User: How can a binder cover a site where greasy side chains sit among histidines and charged groups, without burying a charge that has no partner? The target is a STAS domain-containing protein, and the binder is a 91-residue helical minibinder.

Target: MADALRWRQDDGALRLEGDLDRNTLLPLWQQREALLNDSSVLDVGQVARVDSSGLALLVHFYHQQEQRGKPLAIIGASDRLRTLIQLYNLSEIIPVRPAD

Starting binder: SLEAMEAFYRRRVRKVVQMIYAVLAISRPFAESPKTSKEHKRVYKKYVKEYKGYAKMAERIEELSLEELKEMHREVSKLLSQVKSLHMAML

Structure prediction before any mutation:
Amino acid sequence: MADALRWRQDDGALRLEGDLDRNTLLPLWQQREALLNDSSVLDVGQVARVDSSGLALLVHFYHQQEQRGKPLAIIGASDRLRTLIQLYNLSEIIPVRPAD
Amino acid sequence: SLEAMEAFYRRRVRKVVQMIYAVLAISRPFAESPKTSKEHKRVYKKYVKEYKGYAKMAERIEELSLEELKEMHREVSKLLSQVKSLHMAML
Repeated sequence: MADALRWRQDDGALRLEGDLDRNTLLPLWQQREALLNDSSVLDVGQVARVDSSGLALLVHFYHQQEQRGKPLAIIGASDRLRTLIQLYNLSEIIPVRPAD
Repeated sequence: SLEAMEAFYRRRVRKVVQMIYAVLAISRPFAESPKTSKEHKRVYKKYVKEYKGYAKMAERIEELSLEELKEMHREVSKLLSQVKSLHMAML
């Protein structure tokens, strides 16, 4: 069952919940400029599912903020997200902190 | 120092080239899908060709001046943005 992607933003943290995948990510993508403008942290700890399209979105978010001199701290990464990062040889390029 | 700046930009360029590779690899099944328009397939092939050019330049990255490194960084950053936009358009 797909679960819609939801988010909230407070104190410089953008917190995602639900599924981050090819079927759910478009509304987040469409609002990305407003959401990233004030975010230094992207918390994915409440993301239940992620696929490779979700990873592609995270690659973009990370790179955009890095170019702005405000590197995005991605926290709460699931085992699945870390596996996808390794699969695409991004482990030493996109730092993520695991869920705990 | 000039040497520190060159090392910094070489590392950044290499990272961006790898990010482009990753997004193109993620996008490949969508680009090969019969549901994807001929125009998007054409643009995907164009970006793969551009990536290969930058990957080749990256093999000789030590030969680039700081000015060339800064220009290459701008170019590969633009390509990353383009491949990302194409990925989203193919979903």

Model: It has to match both shape and chemistry across a mostly helical surface. Every structure and binding outcome here comes from computation, not experiment. Each step makes changes to the parent, the best binder so far, and is compared with it.

User: What happens with Phe30 to Ile, Leu80 to Ala and Leu91 to Lys?

Model: The modelled interaction gets much weaker. In the parent, Leu80 rests on target His63, Leu91 meets target Arg22 and Leu25, and Phe30 only grazes the site. The variant has no reliable placement. Lost nonpolar contact or a lysine near target Arg22 could be responsible, but the changes cannot be separated.

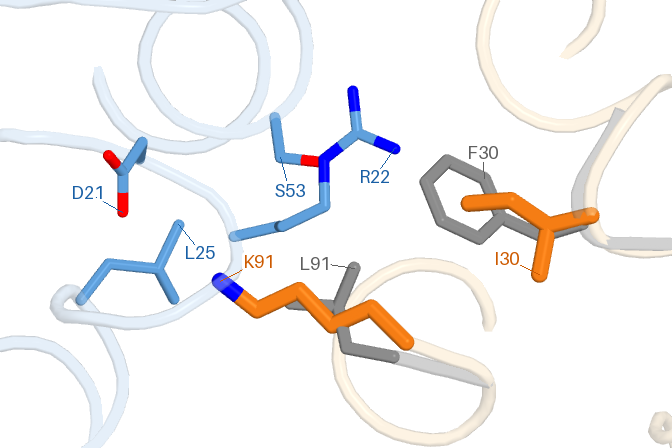
Leu91 to Lys and Phe30 to Ile on the parent's pose near target Arg22, Leu25 and Ser53, with old side chains gray, new ones orange and target residues blue. Only one of the repeated predictions is pictured each time, with dashes for its possible hydrogen bonds; the description keeps to bonds found in a majority of the models.

User: And Ala22 to Met?

Model: This is expected to be a far weaker binder. Ala22, on binder helix 1, lies against target Leu90, and with methionine no dependable complex emerges. The space probably suits only a small side chain.

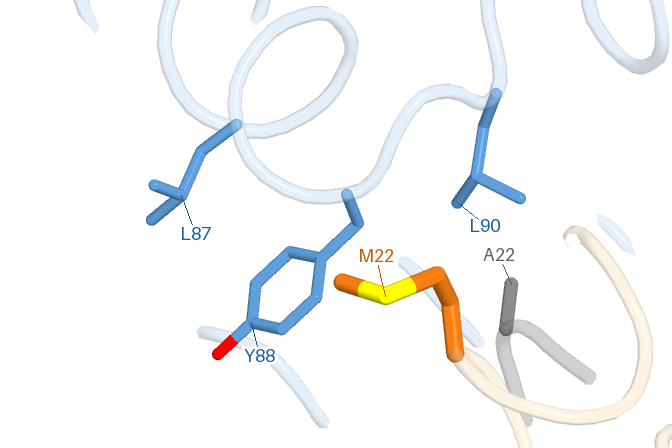
Ala22 to Met beside target Leu87, Tyr88 and Leu90.

User: What about Arg12 to Ile?

Model: The modelled interaction weakens sharply. Binder Arg12 only brushes target Glu66 and Gln67, and the variant's position is uncertain, so the contacts do not explain so large a loss. A positive charge near that glutamate may help even without close contact.

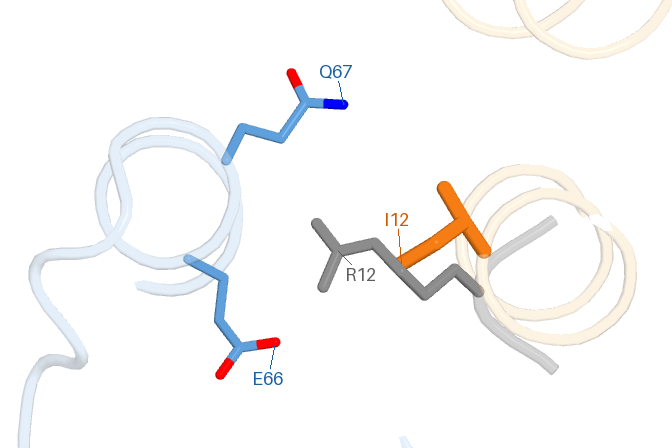
Arg12 to Ile near target Glu66 and Gln67.

User: How do Lys15 to Ile, Ala22 to Thr and His87 to Tyr fare together?

Model: They give a much weaker predicted binder. In the parent, Lys15 touches target Ile93, Ala22 touches target Leu90, and His87 hydrogen-bonds to target Ser53. The variant cannot be placed with confidence. Crowding at position 22 or loss of the hydrogen bond is plausible, though this step isolates neither.

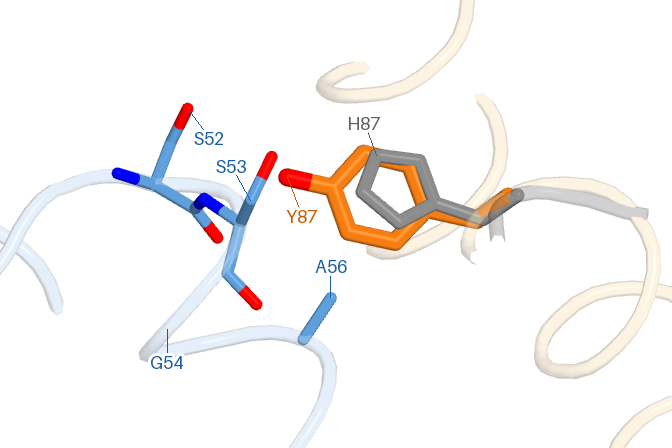
His87 to Tyr, overlaid on the parent's pose, near target Ser52, Ser53 and Ala56.

User: What does Met88 to Glu do?

Model: It makes the modelled interaction far weaker. Met88, on binder helix 3, nestles among target Leu25, Trp29 and Leu57. Glutamate yields no trustworthy arrangement, probably because its charge would have to shed water to enter this hydrophobic patch.

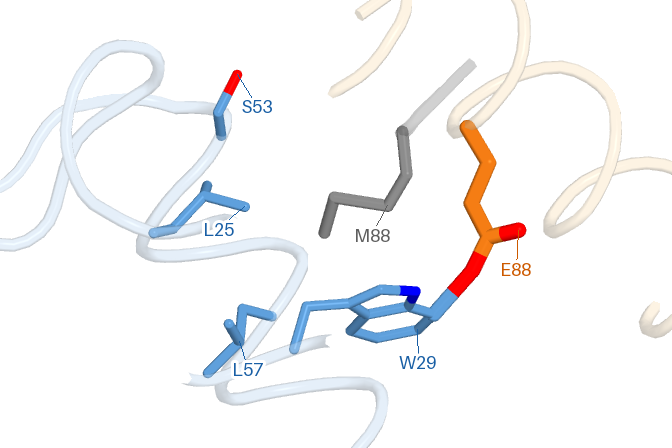
Met88 to Glu among target Leu25, Trp29 and Leu57.

User: And Lys15 to Ile alone?

Model: The modelled interaction gets much stronger, and this variant becomes the parent. Both side chains contact target Ile93, but isoleucine presumably offers a better nonpolar match. Elsewhere, binder Arg12 gains a salt bridge to target Glu66, and binder Leu91 reaches target Leu26. The earlier loss with Ile15 therefore seems to involve its companions, Thr22 or Tyr87.

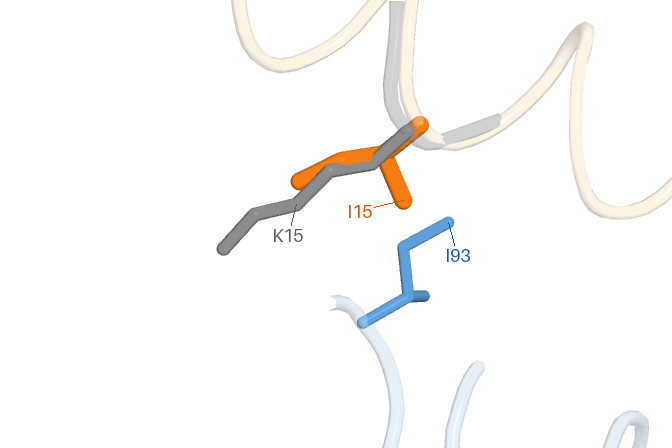
Lys15 to Ile beside target Ile93.

User: What comes of Arg12 to Val, Ser77 to Thr and Lys84 to Gln?

Model: Predicted binding falls far below the new parent's. Valine cannot keep the salt bridge to target Glu66, and binder Lys84, which hydrogen-bonds to target His60, is also replaced. The parent's Ser77 only skims target His63 and Gln67. With no reliable structure for the variant, disrupted polar pairing is just a likely explanation.

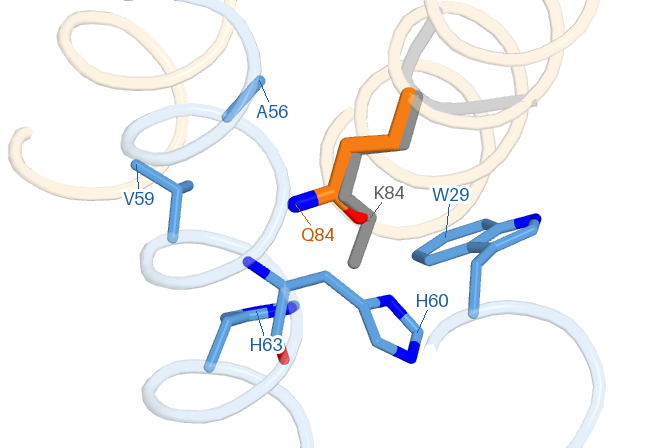
Lys84 to Gln, overlaid on the parent's pose, near target Trp29, His60 and His63.

User: How about Leu91 to Val?

Model: A much weaker binder is expected. Leu91, at the binder's C-terminus, spans target Arg22, Leu25 and Leu26, whereas valine keeps only Arg22. Binder Met88 also loses target Leu25. Valine is hydrophobic but shorter, which suggests that reach matters here.

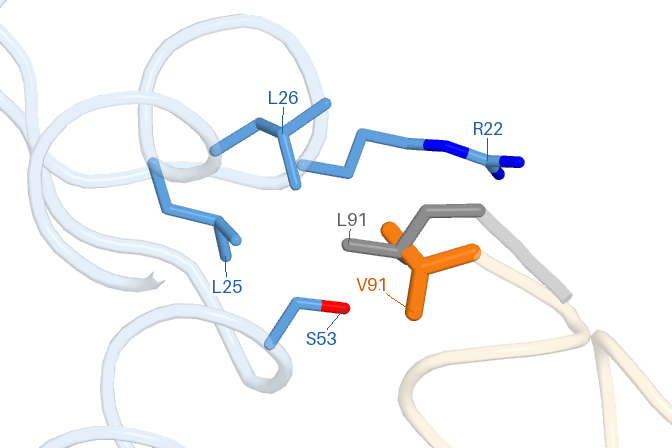
Leu91 to Val near target Arg22, Leu25 and Leu26.

User: And Leu80 to Lys?

Model: The modelled interaction gets far weaker. Binder Leu80 leans on target His63, and the lysine variant finds no convincing fit. The histidine ring may favor a compact nonpolar neighbor over a flexible, charged one.

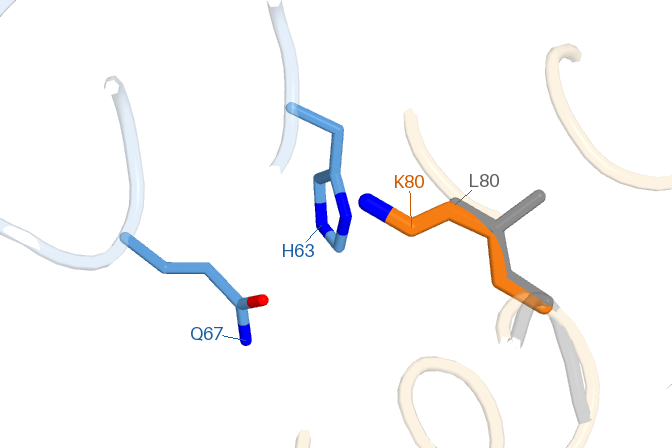
Leu80 to Lys, overlaid on the parent's pose, near target His63 and Gln67.

User: What follows from Gln18 to Asn, Phe30 to Gln and Leu91 to Ala?

Model: This variant is expected to bind much more weakly. The parent sets Gln18 against target Ile93, and both Phe30 and Leu91 against target Arg22. The new contacts are uncertain. Shortening Leu91 echoes the valine result, but the other changes may contribute too.

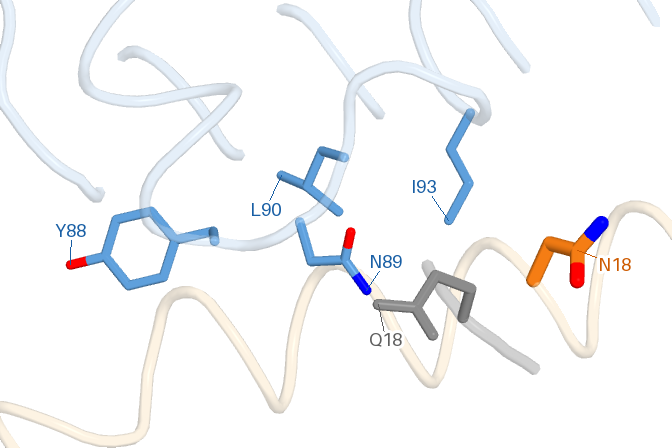
Gln18 to Asn near target Tyr88, Asn89 and Ile93.

User: What about Val16 to Arg, Ile26 to Ser and Leu80 to Ser?

Model: Together they greatly weaken the modelled interaction. Binder Ile26 covers target Ser52, Leu55, Ala56 and Tyr88, while binder Leu80 meets target His63, which binder Val16 scarcely reaches. No clear bound arrangement emerges. The serines probably strip away useful nonpolar surface, though the arginine could also interfere.

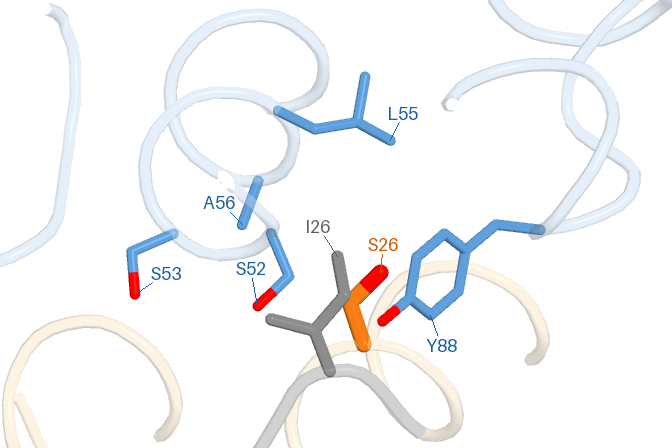
Ile26 to Ser among target Ser52, Leu55, Ala56 and Tyr88.

User: How do Val43 to Leu, Ser81 to Asn and Lys84 to Ser fare?

Model: The modelled interaction gets stronger, and all three pass into the parent. Binder Ser84 keeps lysine's hydrogen bond to target His60, Asn81 comes into slight contact with target His60 and His63, and position 43, on binder helix 2, has no steady target contact either way. Binder Met19 picks up target Tyr62, and binder Ser77 gains a hydrogen bond to target His63. A smaller residue at 84 may let the helices settle better, but no single change can take the credit.

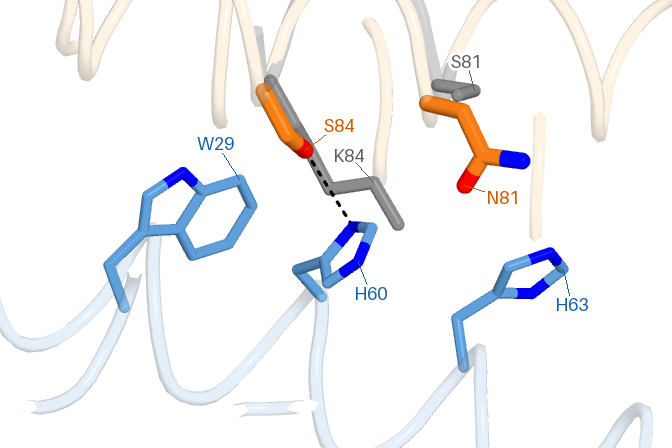
Lys84 to Ser and Ser81 to Asn near target Trp29, His60 and His63.

User: And Ser77 to His?

Model: Predicted binding is about the same, so the parent stays. Serine hydrogen-bonds to target His63 and Gln67. Histidine keeps the first bond and rests against Gln67 instead, apparently an even trade.

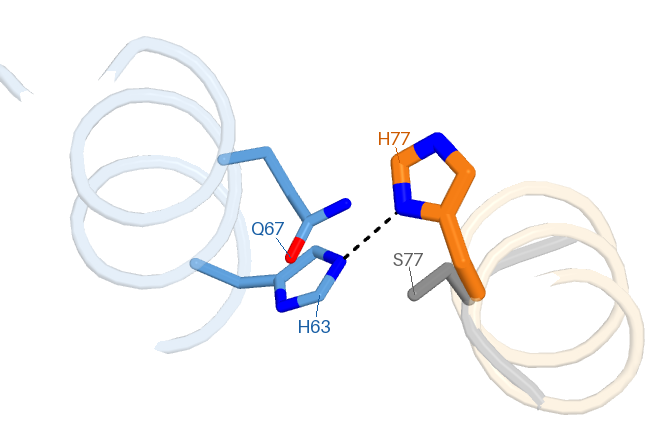
Ser77 to His beside target His63 and Gln67.

User: What do Tyr21 to Ala, Phe30 to Tyr and Ser85 to Asp do?

Model: They leave the modelled interaction essentially unchanged and are not kept. Binder Tyr30 adds hydrogen bonds to target Arg22 and Ser53, Asp85 forms a salt bridge with target Arg32, and position 21 stays off the interface. However, binder Ser84 loses its hydrogen bond to target His60, and binder Gln18 shifts its bond from the backbone of target Tyr88 to that of Asn89. The new polar pairs may only repay that rearrangement and the cost of displacing water.

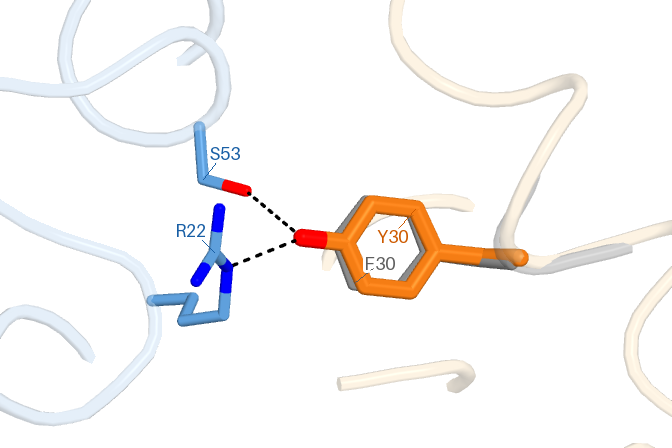
Phe30 to Tyr beside target Arg22 and Ser53.

User: What about Ala25 to Leu, Met88 to Ile and Leu91 to Tyr?

Model: This is expected to be a weaker binder. The parent's Met88 touches target Leu25, Trp29, Ala56 and Leu57, but isoleucine retains only Trp29. Binder Tyr91 gives up target Leu26 and hydrogen-bonds to target Ser53. Binder position 25 still meets target Tyr88, whose backbone loses its bond to binder Gln18. Thinner coverage of the hydrophobic patch is a plausible cause, though not an isolated one.

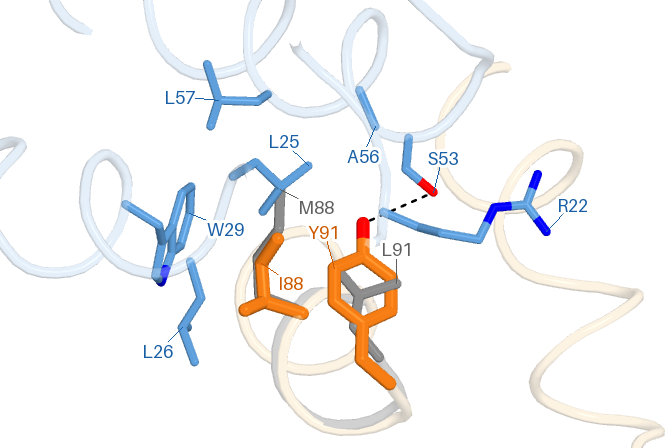
Met88 to Ile and Leu91 to Tyr near target Arg22, Leu25, Trp29 and Leu57.

User: And Ile15 to Lys, Met19 to Arg and His73 to Leu?

Model: The modelled interaction holds roughly level, and the parent is retained. Binder positions 15 and 19 both lose target Ile93, with Lys15 moving to target Glu92. Binder Arg19 still lies along target Val59 and Tyr62, and adds a hydrogen bond to target His63 and salt bridges to target Glu66 and Glu92. Binder position 73 remains peripheral. The new charge pairs may offset the loss of Ile15.

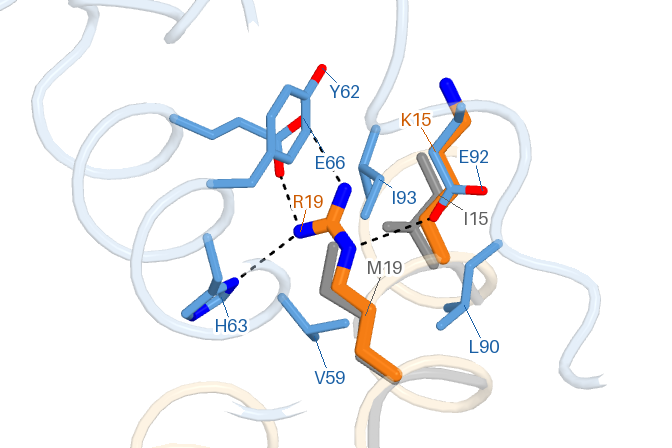
Met19 to Arg and Ile15 to Lys near target Tyr62, Glu66, Glu92 and Ile93.

User: Which design ranks highest overall?

Model: The one carrying Lys15 to Ile, Val43 to Leu, Ser81 to Asn and Lys84 to Ser. Its interface is confidently predicted, and it is expected to be a much stronger binder than the start.

Final binder: SLEAMEAFYRRRVRIVVQMIYAVLAISRPFAESPKTSKEHKRLYKKYVKEYKGYAKMAERIEELSLEELKEMHREVSKLLNQVSSLHMAML

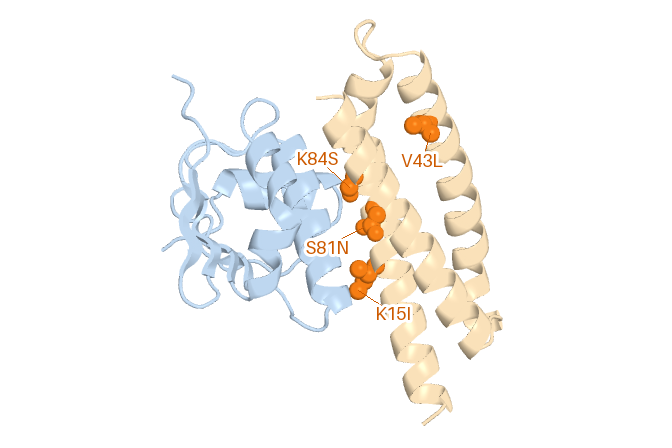
The whole final complex, with the target pale blue, the binder pale orange and side chains that differ from the start as orange spheres.

User: So what does this target want from a binder?

Model: The predictions favor two helices presenting nonpolar side chains of well-matched size. On binder helix 1, that means Ile15 against target Ile93, a small Ala22 against target Leu90, and Ile26 over target Leu55, Ala56 and Tyr88. Binder position 19 suits a long side chain across target Val59 and Tyr62. Along helix 3 and its tail, they favor Leu80 on target His63, Met88 in the patch around target Trp29, and Leu91 reaching target Leu25 and Leu26.

The favored polar partners are binder Arg12 for target Glu66, Ser77 or His77 for target His63, Ser84 for target His60, and His87 for target Ser53. The evidence for binder positions 19, 26, 84 and 87 is less direct, since they change only alongside others.

The predictions argue against enlarging Ala22, shortening Leu91, making Arg12 nonpolar, or putting charge at binder positions 80 and 88. Extra hydrogen bonds and salt bridges do not by themselves ensure a stronger modelled interaction.